User: The target is an acyl-CoA thioester hydrolase from Neolewinella, possibly just one domain of it.

Target sequence: MMRVVPQSSVTSPAPSAGKIYHETILSVRFCEVDSYQIVWHGNYVNYLEVGREAFGKKFGISYQSLIDRGLRAPIIHVEMNYRRSLKYGDRFLVLTEYVEKPQAKICFSYKLTSLDGKIIYCRGKTEQALQDIDTGRTLPSLPDWHAGWLAQAKSMI

Starting binder: MITIYIRYRGRHFVLIIYDDGSWEFRELPPSEAPKFSEDDDDYPDDDPDADIQLDIMITYFLPNQ

Predicted structure:
């Protein structure tokens, strides 16, 4: 099967080949800004959550999907690398990329950009521990279904 | 409660947001900071408007230097 030549939107590069990602468009809401109409830094984690939920719904690893498998996945680590403020009225992209780890964790990296990709507002990273929903204990290793899920998700790119 | 590790202009901070909306903001020595990828540090910091509010937080809410 022959492929058509790729588009010319190379200035906003997709994640590396073989990576699973999802793009979500958001607008800054009035409740997220201070009196100078700049987003308060604590509110950026909500943008990560929106991107993460959209990713999870698309690829079948949402919060509900984990519950159906007898698991929960609380956030145990958040990192932010701020560069430029988001302001009220900005529209922006949240690029959410799955980061493979050998431990029983679900890890994402995030990049928040202007719609044309020319402005990078920040990067983020989250880690979620996979825990048995009944006992609350962190799993000793990735569950058996994870490799199959990852292969299926990669086939959807 | 949410703990956010922050890198900004080569410095490391932690922002802790409690359930009641109160928060703490503290600079971290490099030994206490999580390792960020060195690629995360290669952004130019020449934007004069980059994050004035974070600059204000650093100036007025951290202990004496």
């Amino acid at each position: 099967m022959m492929r058509v030549v790729p588009q010319s939107s190379v200035t906003s590069p997709a994640p590396s080949a073989g990576k699973i990602y999802h793009e979500t468009i958001l607008s800054v809401r009035f409740c997220e800004v201070d009196s100078y109409q700049i987003v308060w830094h604590g509110n950026y984690v909500n943008y990560l959550e929106v991107g993460r939920e959209a990713f999870g719904k698309k690829f079948g690893i949402s919060y509900q999907s984990l519950i159906d498998r007898g698991l929960r996945a609380p956030i145990i680590h958040v990192e932010m690398n701020y560069r430029r403020s988001l302001k009220y009225g900005d529209r922006f992209l949240v690029l959410t990329e799955y980061v493979e780890k050998p431990q029983a964790k679900i890890c994402f990296s995030y990049k928040l950009t202007s719609l044309d990709g020319k402005i990078i507002y920040c990067r983020g990273k989250t880690e979620q521990a996979l825990q048995d929903i009944d006992t609350g204990r962190t799993l000793p290793s990735l569950p058996d279904w994870h490799a199959g899920w990852l292969a299926q998700a990669k086939s959807m790119i | 409660m949410i703990t956010i590790y922050i890198r900004y202009r080569g410095r490391h901070f932690v922002l802790i947001i409690y359930d009641d909306g109160s928060w703490e903001f503290r600079e971290l020595p490099p030994s206490e900071a999580p390792k960020f990828s060195e690629d995360d540090d290669d952004y130019p910091d020449d934007d004069p408007d980059a994050d004035i509010q974070l600059d204000i937080m650093i100036t007025y809410f951290l202990p004496n230097q």

Model: Every structure and outcome here is computed, with no lab measurement behind it.

User: Is P34T/D49N/A50P in the binder predicted to favour binding or disfavour it?

Model: Neither, it seems. Binder loop residue 34 gives up its packing against target H77 and E79, while N49 and P50 in the helix only graze target R83. New contacts from binder R7 and S37 to target E79 may compensate. The starting design remains the template.

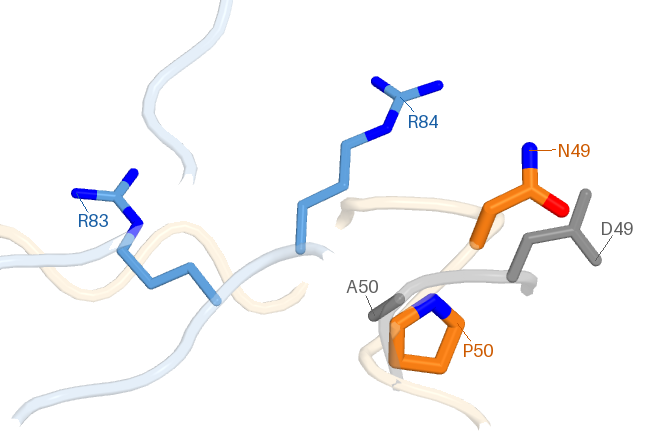
D49N and A50P near target R83 and R84, with old side chains gray, new ones orange and target residues blue. These views use one predicted model apiece and draw its polar contacts as dashes; only those that persist from model to model count as bonds in the text.

User: If Q53M/I56N/F61Y were built, would it be expected to bind better than the template?

Model: Most likely, yes. In the binder's helix, M53 keeps glutamine's contacts with target I38 and H41 and adds Y44 and Y82, an aromatic patch that plausibly suits a flexible, nonpolar side chain. N56 and Y61 add hydrogen bonds to target D34 and H41. The pose also shifts, with binder T3 pairing with the target's strand, so no single mutation can take the credit. This becomes the template.

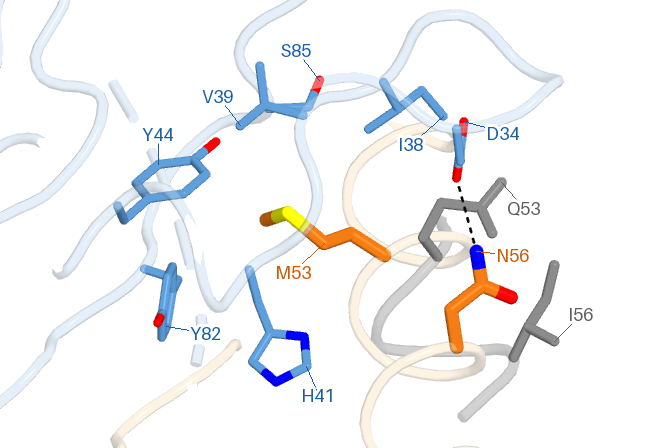
Q53M and I56N among target D34, I38, H41, Y44 and Y82.

User: Label Y43K/A50N/M57L as a predicted gain, loss or neutral for binding.

Model: A large loss. Binder Y43 hydrogen-bonds to target N81 and packs against R83, whereas K43 keeps only a backbone bond to R83. Lysine may be unwelcome beside that arginine. N50 gains hydrogen bonds to target R83 and S85, and L57 still touches H41, but the mutant is discarded.

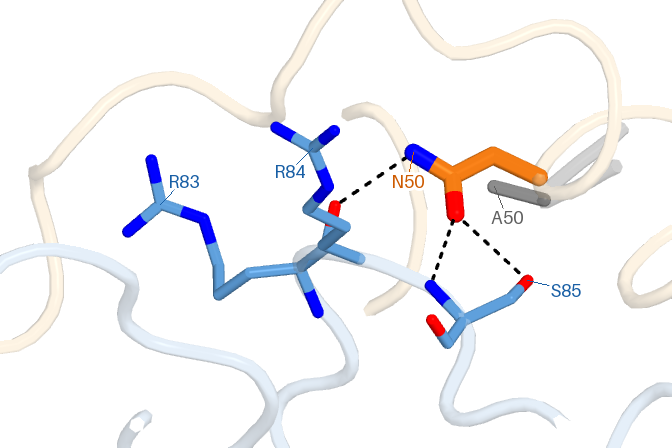
A50N beside target R83, R84 and S85.

User: Would I4S/F36K/D40T help or hurt the modelled interaction?

Model: Hurt, badly, leaving no reliable bound pose. In the template, binder I4 rests on target V78, F36 covers E79 through N81, and D40 forms salt bridges with R83 and R123. Nonpolar packing and charge pairing go together, and either could matter.

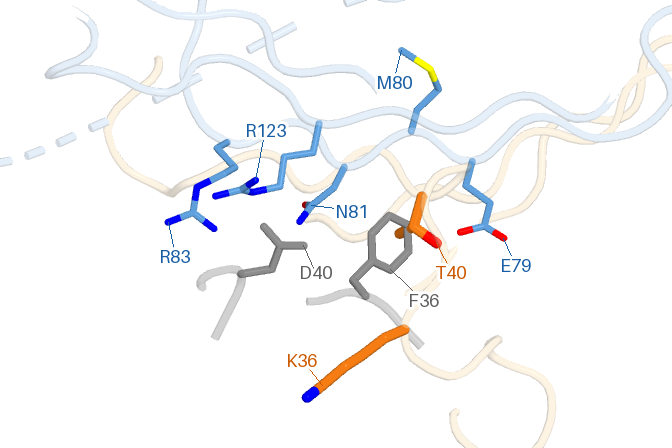
D40T and F36K, overlaid on the earlier pose, near target E79, M80, N81, R83 and R123.

User: Do the predictions favour or disfavour D39G/D49R/Y61W?

Model: They strongly disfavour it, and the binder's placement becomes uncertain. Binder D39 and D49 lose the acidic groups that pair with target R123 and K87, and arginine would bring a like charge toward K87. Tryptophan also lacks the hydroxyl that Y61 can offer target H41.

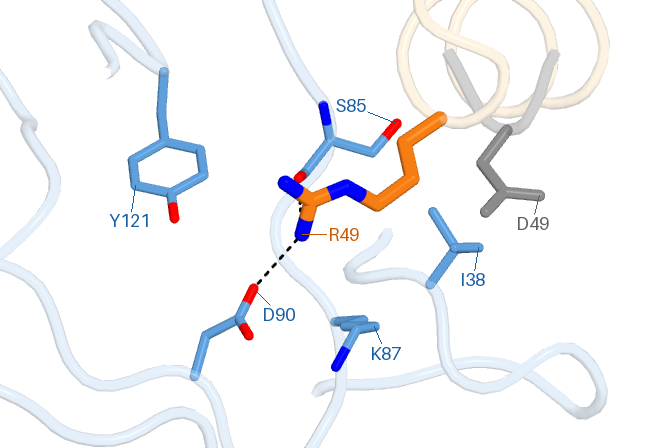
D49R near target I38, S85 and K87.

User: Would a D39S/P44A/M53I mutant be predicted to beat the template?

Model: Probably not; it would fall far short, with no dependable pose. It removes binder D39's salt bridge to target R123 and the proline lying against R83 and R84. Branched isoleucine may also fail to reach across target Y44 and Y82 as M53 does.

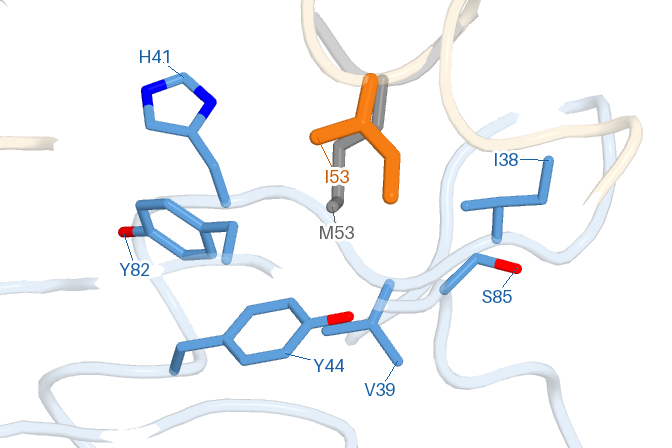
M53I among target I38, H41, Y44 and Y82.

User: Is I6W/D46W/Y61S a computed gain, a loss or neutral?

Model: A large loss, and no convincing complex emerges. Tryptophan may be too bulky where binder I6 meets target Y82, and serine is much shorter than the Y61 that reaches target H41. Binder D46 only brushes target R84 in the template.

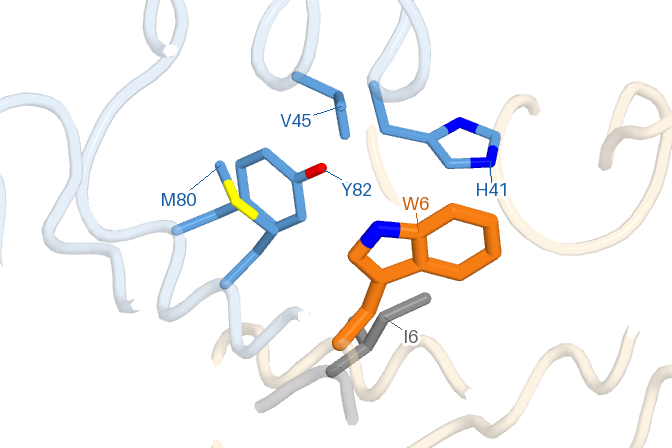
I6W near target H41, V45, M80 and Y82.

User: Is S37D expected to help or hurt?

Model: Neither, really. The binder loop turns a glancing contact with target R123 into a salt bridge. Binder D39 and D40 already pair with that arginine, so another acid may add little. The template stays.

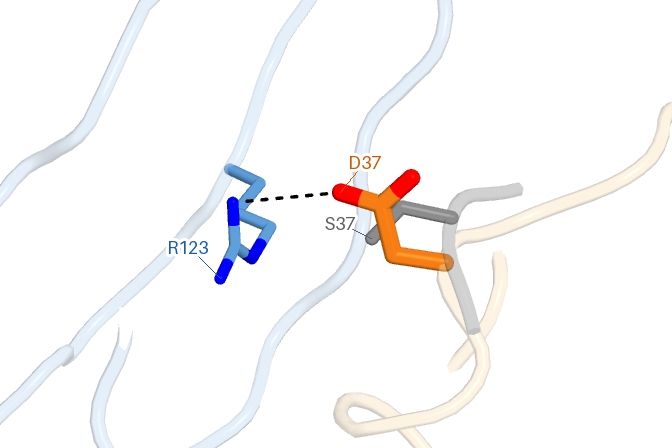
S37D beside target R123.

User: Does Y43F/P44V/Y61N favour modelled binding or disfavour it?

Model: It disfavours it heavily. Binder F43 lacks tyrosine's hydroxyl and loses both target N81 and R83, while V44 only skims R83 and R84. N61 still hydrogen-bonds to target H41 but no longer packs against it. Both tyrosines may be useful for combining a ring with a polar tip.

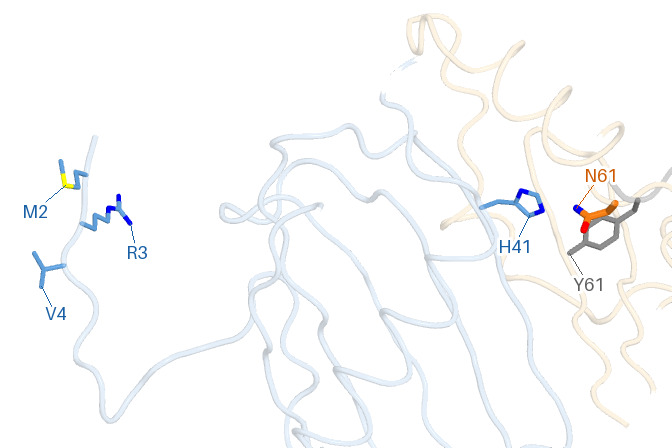
Y61N near target M2, R3, V4 and H41.

User: Supposing P34M/F36H/P44D were made, would it be expected to outdo the template?

Model: Probably not; it would fall short. Binder M34 and H36 let go of the target strand around E79, and the pose shifts. D44 gains a salt bridge to target R84, but binder D39 loses its own to R123. The new charge pair apparently cannot cover those losses.

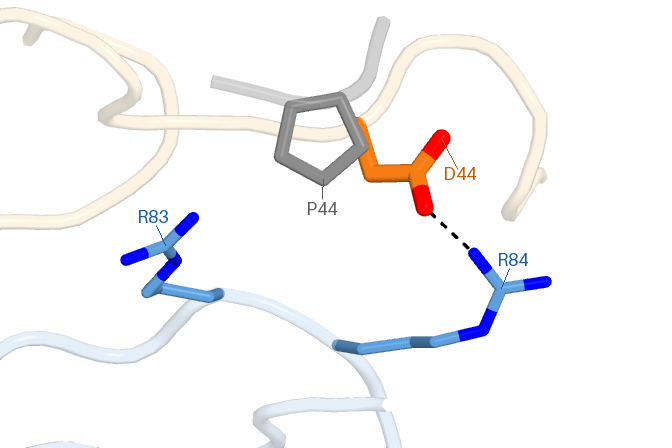
P44D beside target R83 and R84.

User: How would you label Y8I for predicted binding: gain, loss or neutral?

Model: Gain. Both side chains pack against target Y82 from the binder's first strand. Neighbouring R7 adds a hydrogen bond to target N81, while a few binder loop contacts disappear. Isoleucine favours strands and may fit better here, though the contacts do not settle the reason. This is the new template.

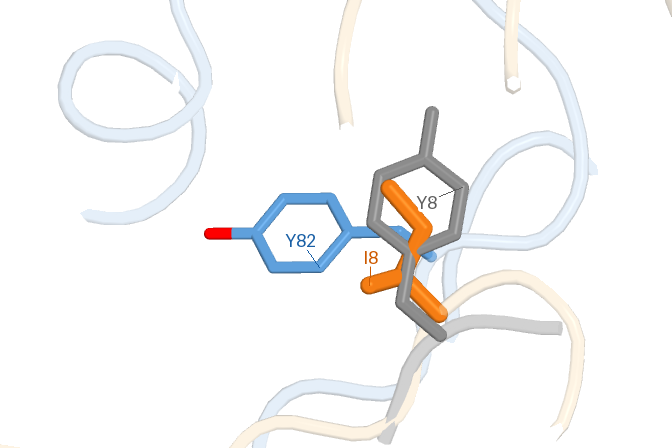
Y8I against target Y82.

User: Would Y5F/P44S/M57H help or hurt, going by the predictions?

Model: Hurt, and by a lot. Binder F5 keeps its backbone pairing and its contact with target H77 but loses E79, and S44 makes no lasting contact. H57 gains a hydrogen bond to target D34, yet the pose shifts and binder T3, R7 and D40 each lose a polar contact.

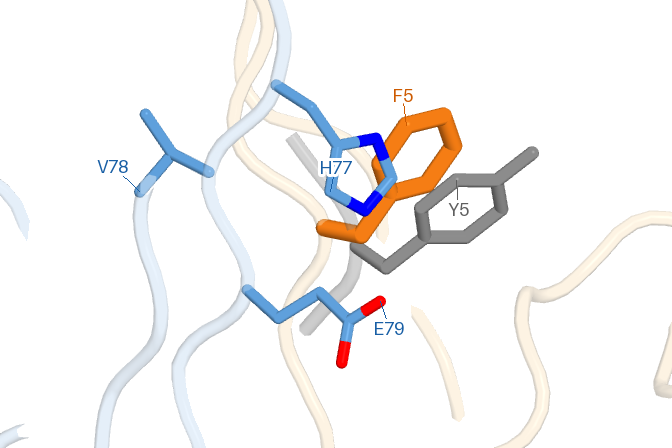
Y5F near target H77, V78 and E79.

User: Is R7K predicted to favour binding or disfavour it?

Model: Neither, it seems. Binder K7 keeps the backbone bonds to target M80 and Y82 and still lies against N81. Only the hydrogen bond to N81 goes, which suggests that bond is dispensable. The template keeps R7.

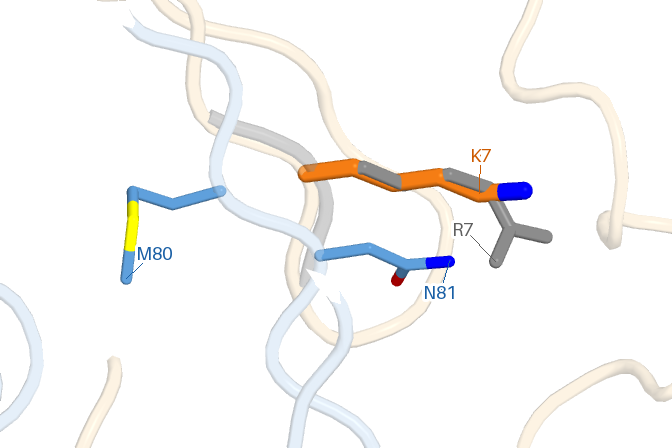
R7K beside target M80 and N81.

User: If I2V/P29K/A50N were built, should we expect it to bind better than the template?

Model: Probably not; they'd be even. Binder V2 touches target I75 as isoleucine does, and position 29 stays off the interface. N50 hydrogen-bonds to the backbone of target R83 and S85, perhaps offset by binder D40 and Y43 losing contacts with target arginines. None of these mutations is kept.

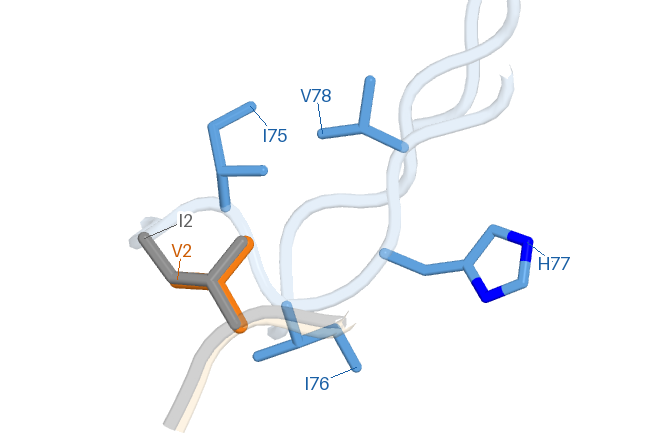
I2V near target I75, I76, H77 and V78.

User: Label Y5H/P29K/N56I as an expected gain, loss or neutral.

Model: Loss. Binder H5 keeps the strand pairing but loses its packing on target E79. I56 trades the hydrogen bond to target D34 for contact with Y36. K29 again makes no steady contact, so the other two are likelier causes.

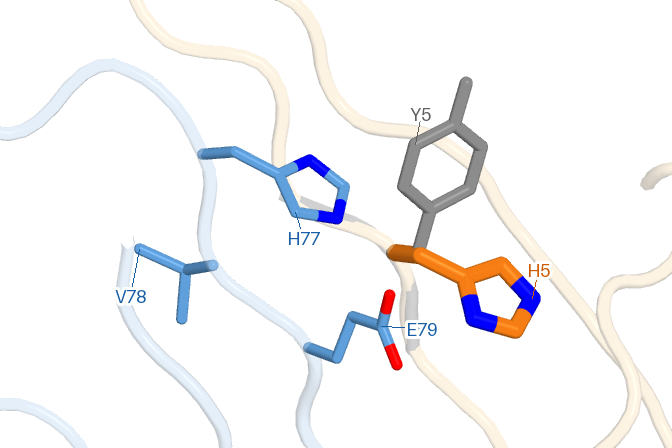
Y5H near target H77, V78 and E79.

User: Would Y5E help or hurt the computed interaction?

Model: Hurt. Binder E5 keeps the backbone bonds and still touches target H77 and E79, but it puts a negative charge close to E79. Taken with the phenylalanine and histidine mutants, this suggests that tyrosine's long, neutral, polar-tipped ring suits the site best, though only this mutant isolates the position.

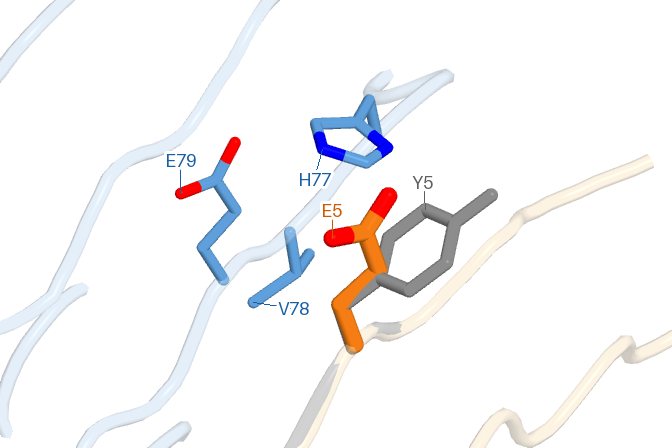
Y5E near target H77, V78 and E79.

User: Do the predictions favour N56Q or disfavour it?

Model: Neither, it seems. The longer amide at binder position 56 still hydrogen-bonds to target D34, so the polar group appears to matter more than its reach. N56 stays.

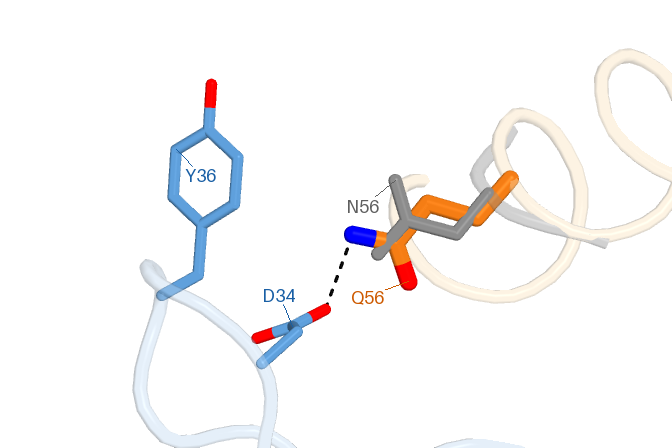
N56Q near target D34 and Y36.

User: Would S37D/A50N/D51L be predicted to beat the template?

Model: Most likely, yes. Binder N50 hydrogen-bonds to the backbone of target Y82, R83 and S85 and lies against R84, where alanine has just a backbone bond to S85. D37 only grazes target K125, and position 51 has no steady contact before or after. Binder D41 and D45 gain salt bridges to target R83. S37D and A50N each appear in earlier neutral mutants, so the benefit may come from L51 or from the combination. This becomes the template.

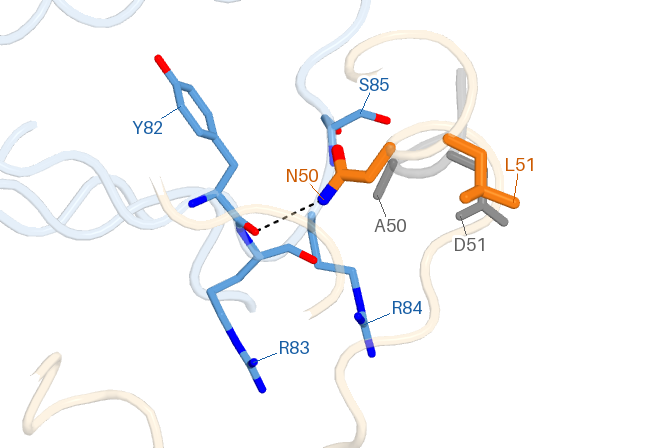
A50N and D51L near target Y82, R83, R84 and S85.

User: Is T59N a predicted gain, a loss or neutral?

Model: Neutral. Neither residue at this binder helix position holds on to the target. Extra hydrogen bonds from binder D49 and N50 to target S85 bring no clear benefit, and T59 stays.

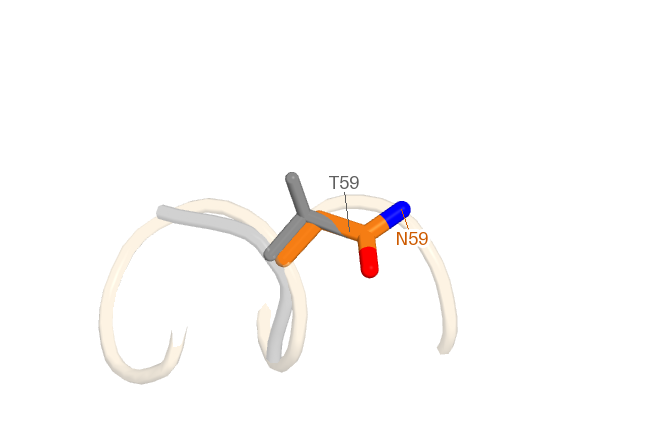
T59N, with no target residue close enough to draw.

User: Which design comes out best, and what does this target want from a binder?

Model: The best carries Y8I/S37D/A50N/D51L/Q53M/I56N/F61Y. It is predicted to bind far better than the starting design, with a confidently modelled interface.

Final binder: MITIYIRIRGRHFVLIIYDDGSWEFRELPPSEAPKFDEDDDDYPDDDPDNLIMLDNMITYYLPNQ

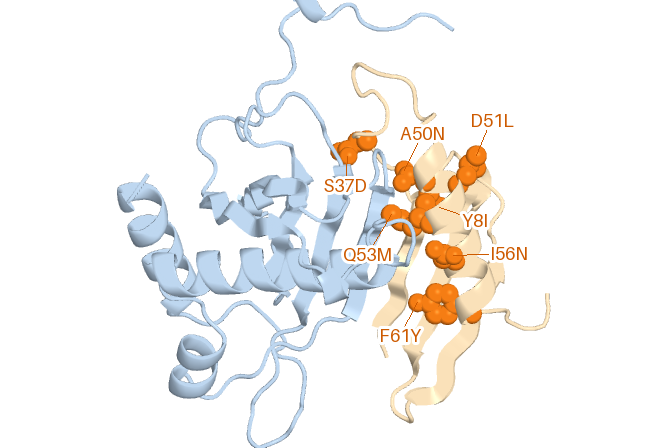
The final complex, with the target pale blue, the binder pale orange and side chains that differ from the start as orange spheres.

The predictions favour a binder strand that pairs through T3, Y5 and R7 with the target backbone from I76 to Y82. That strand does best with tyrosine at 5, over target H77, and isoleucines at 4, 6 and 8, against target V78 and Y82. Valine at 2 and lysine at 7 are tolerated.

In the binder's loop, they favour P34 and F36 against target E79, along with Y43, P44 and acidic side chains facing the target's basic R83 and R84. In the helix, they favour D49 at target K87, N50 at the backbone around R83, M53 against Y44 and Y82, an amide at 56 for D34, and Y61 at H41.

They disfavour an acid at binder position 5. Mutants that strip the loop's acids or aromatic rings, put tryptophan at 6 or replace Y61 also fare poorly, though those lessons come from combined mutations and are less certain.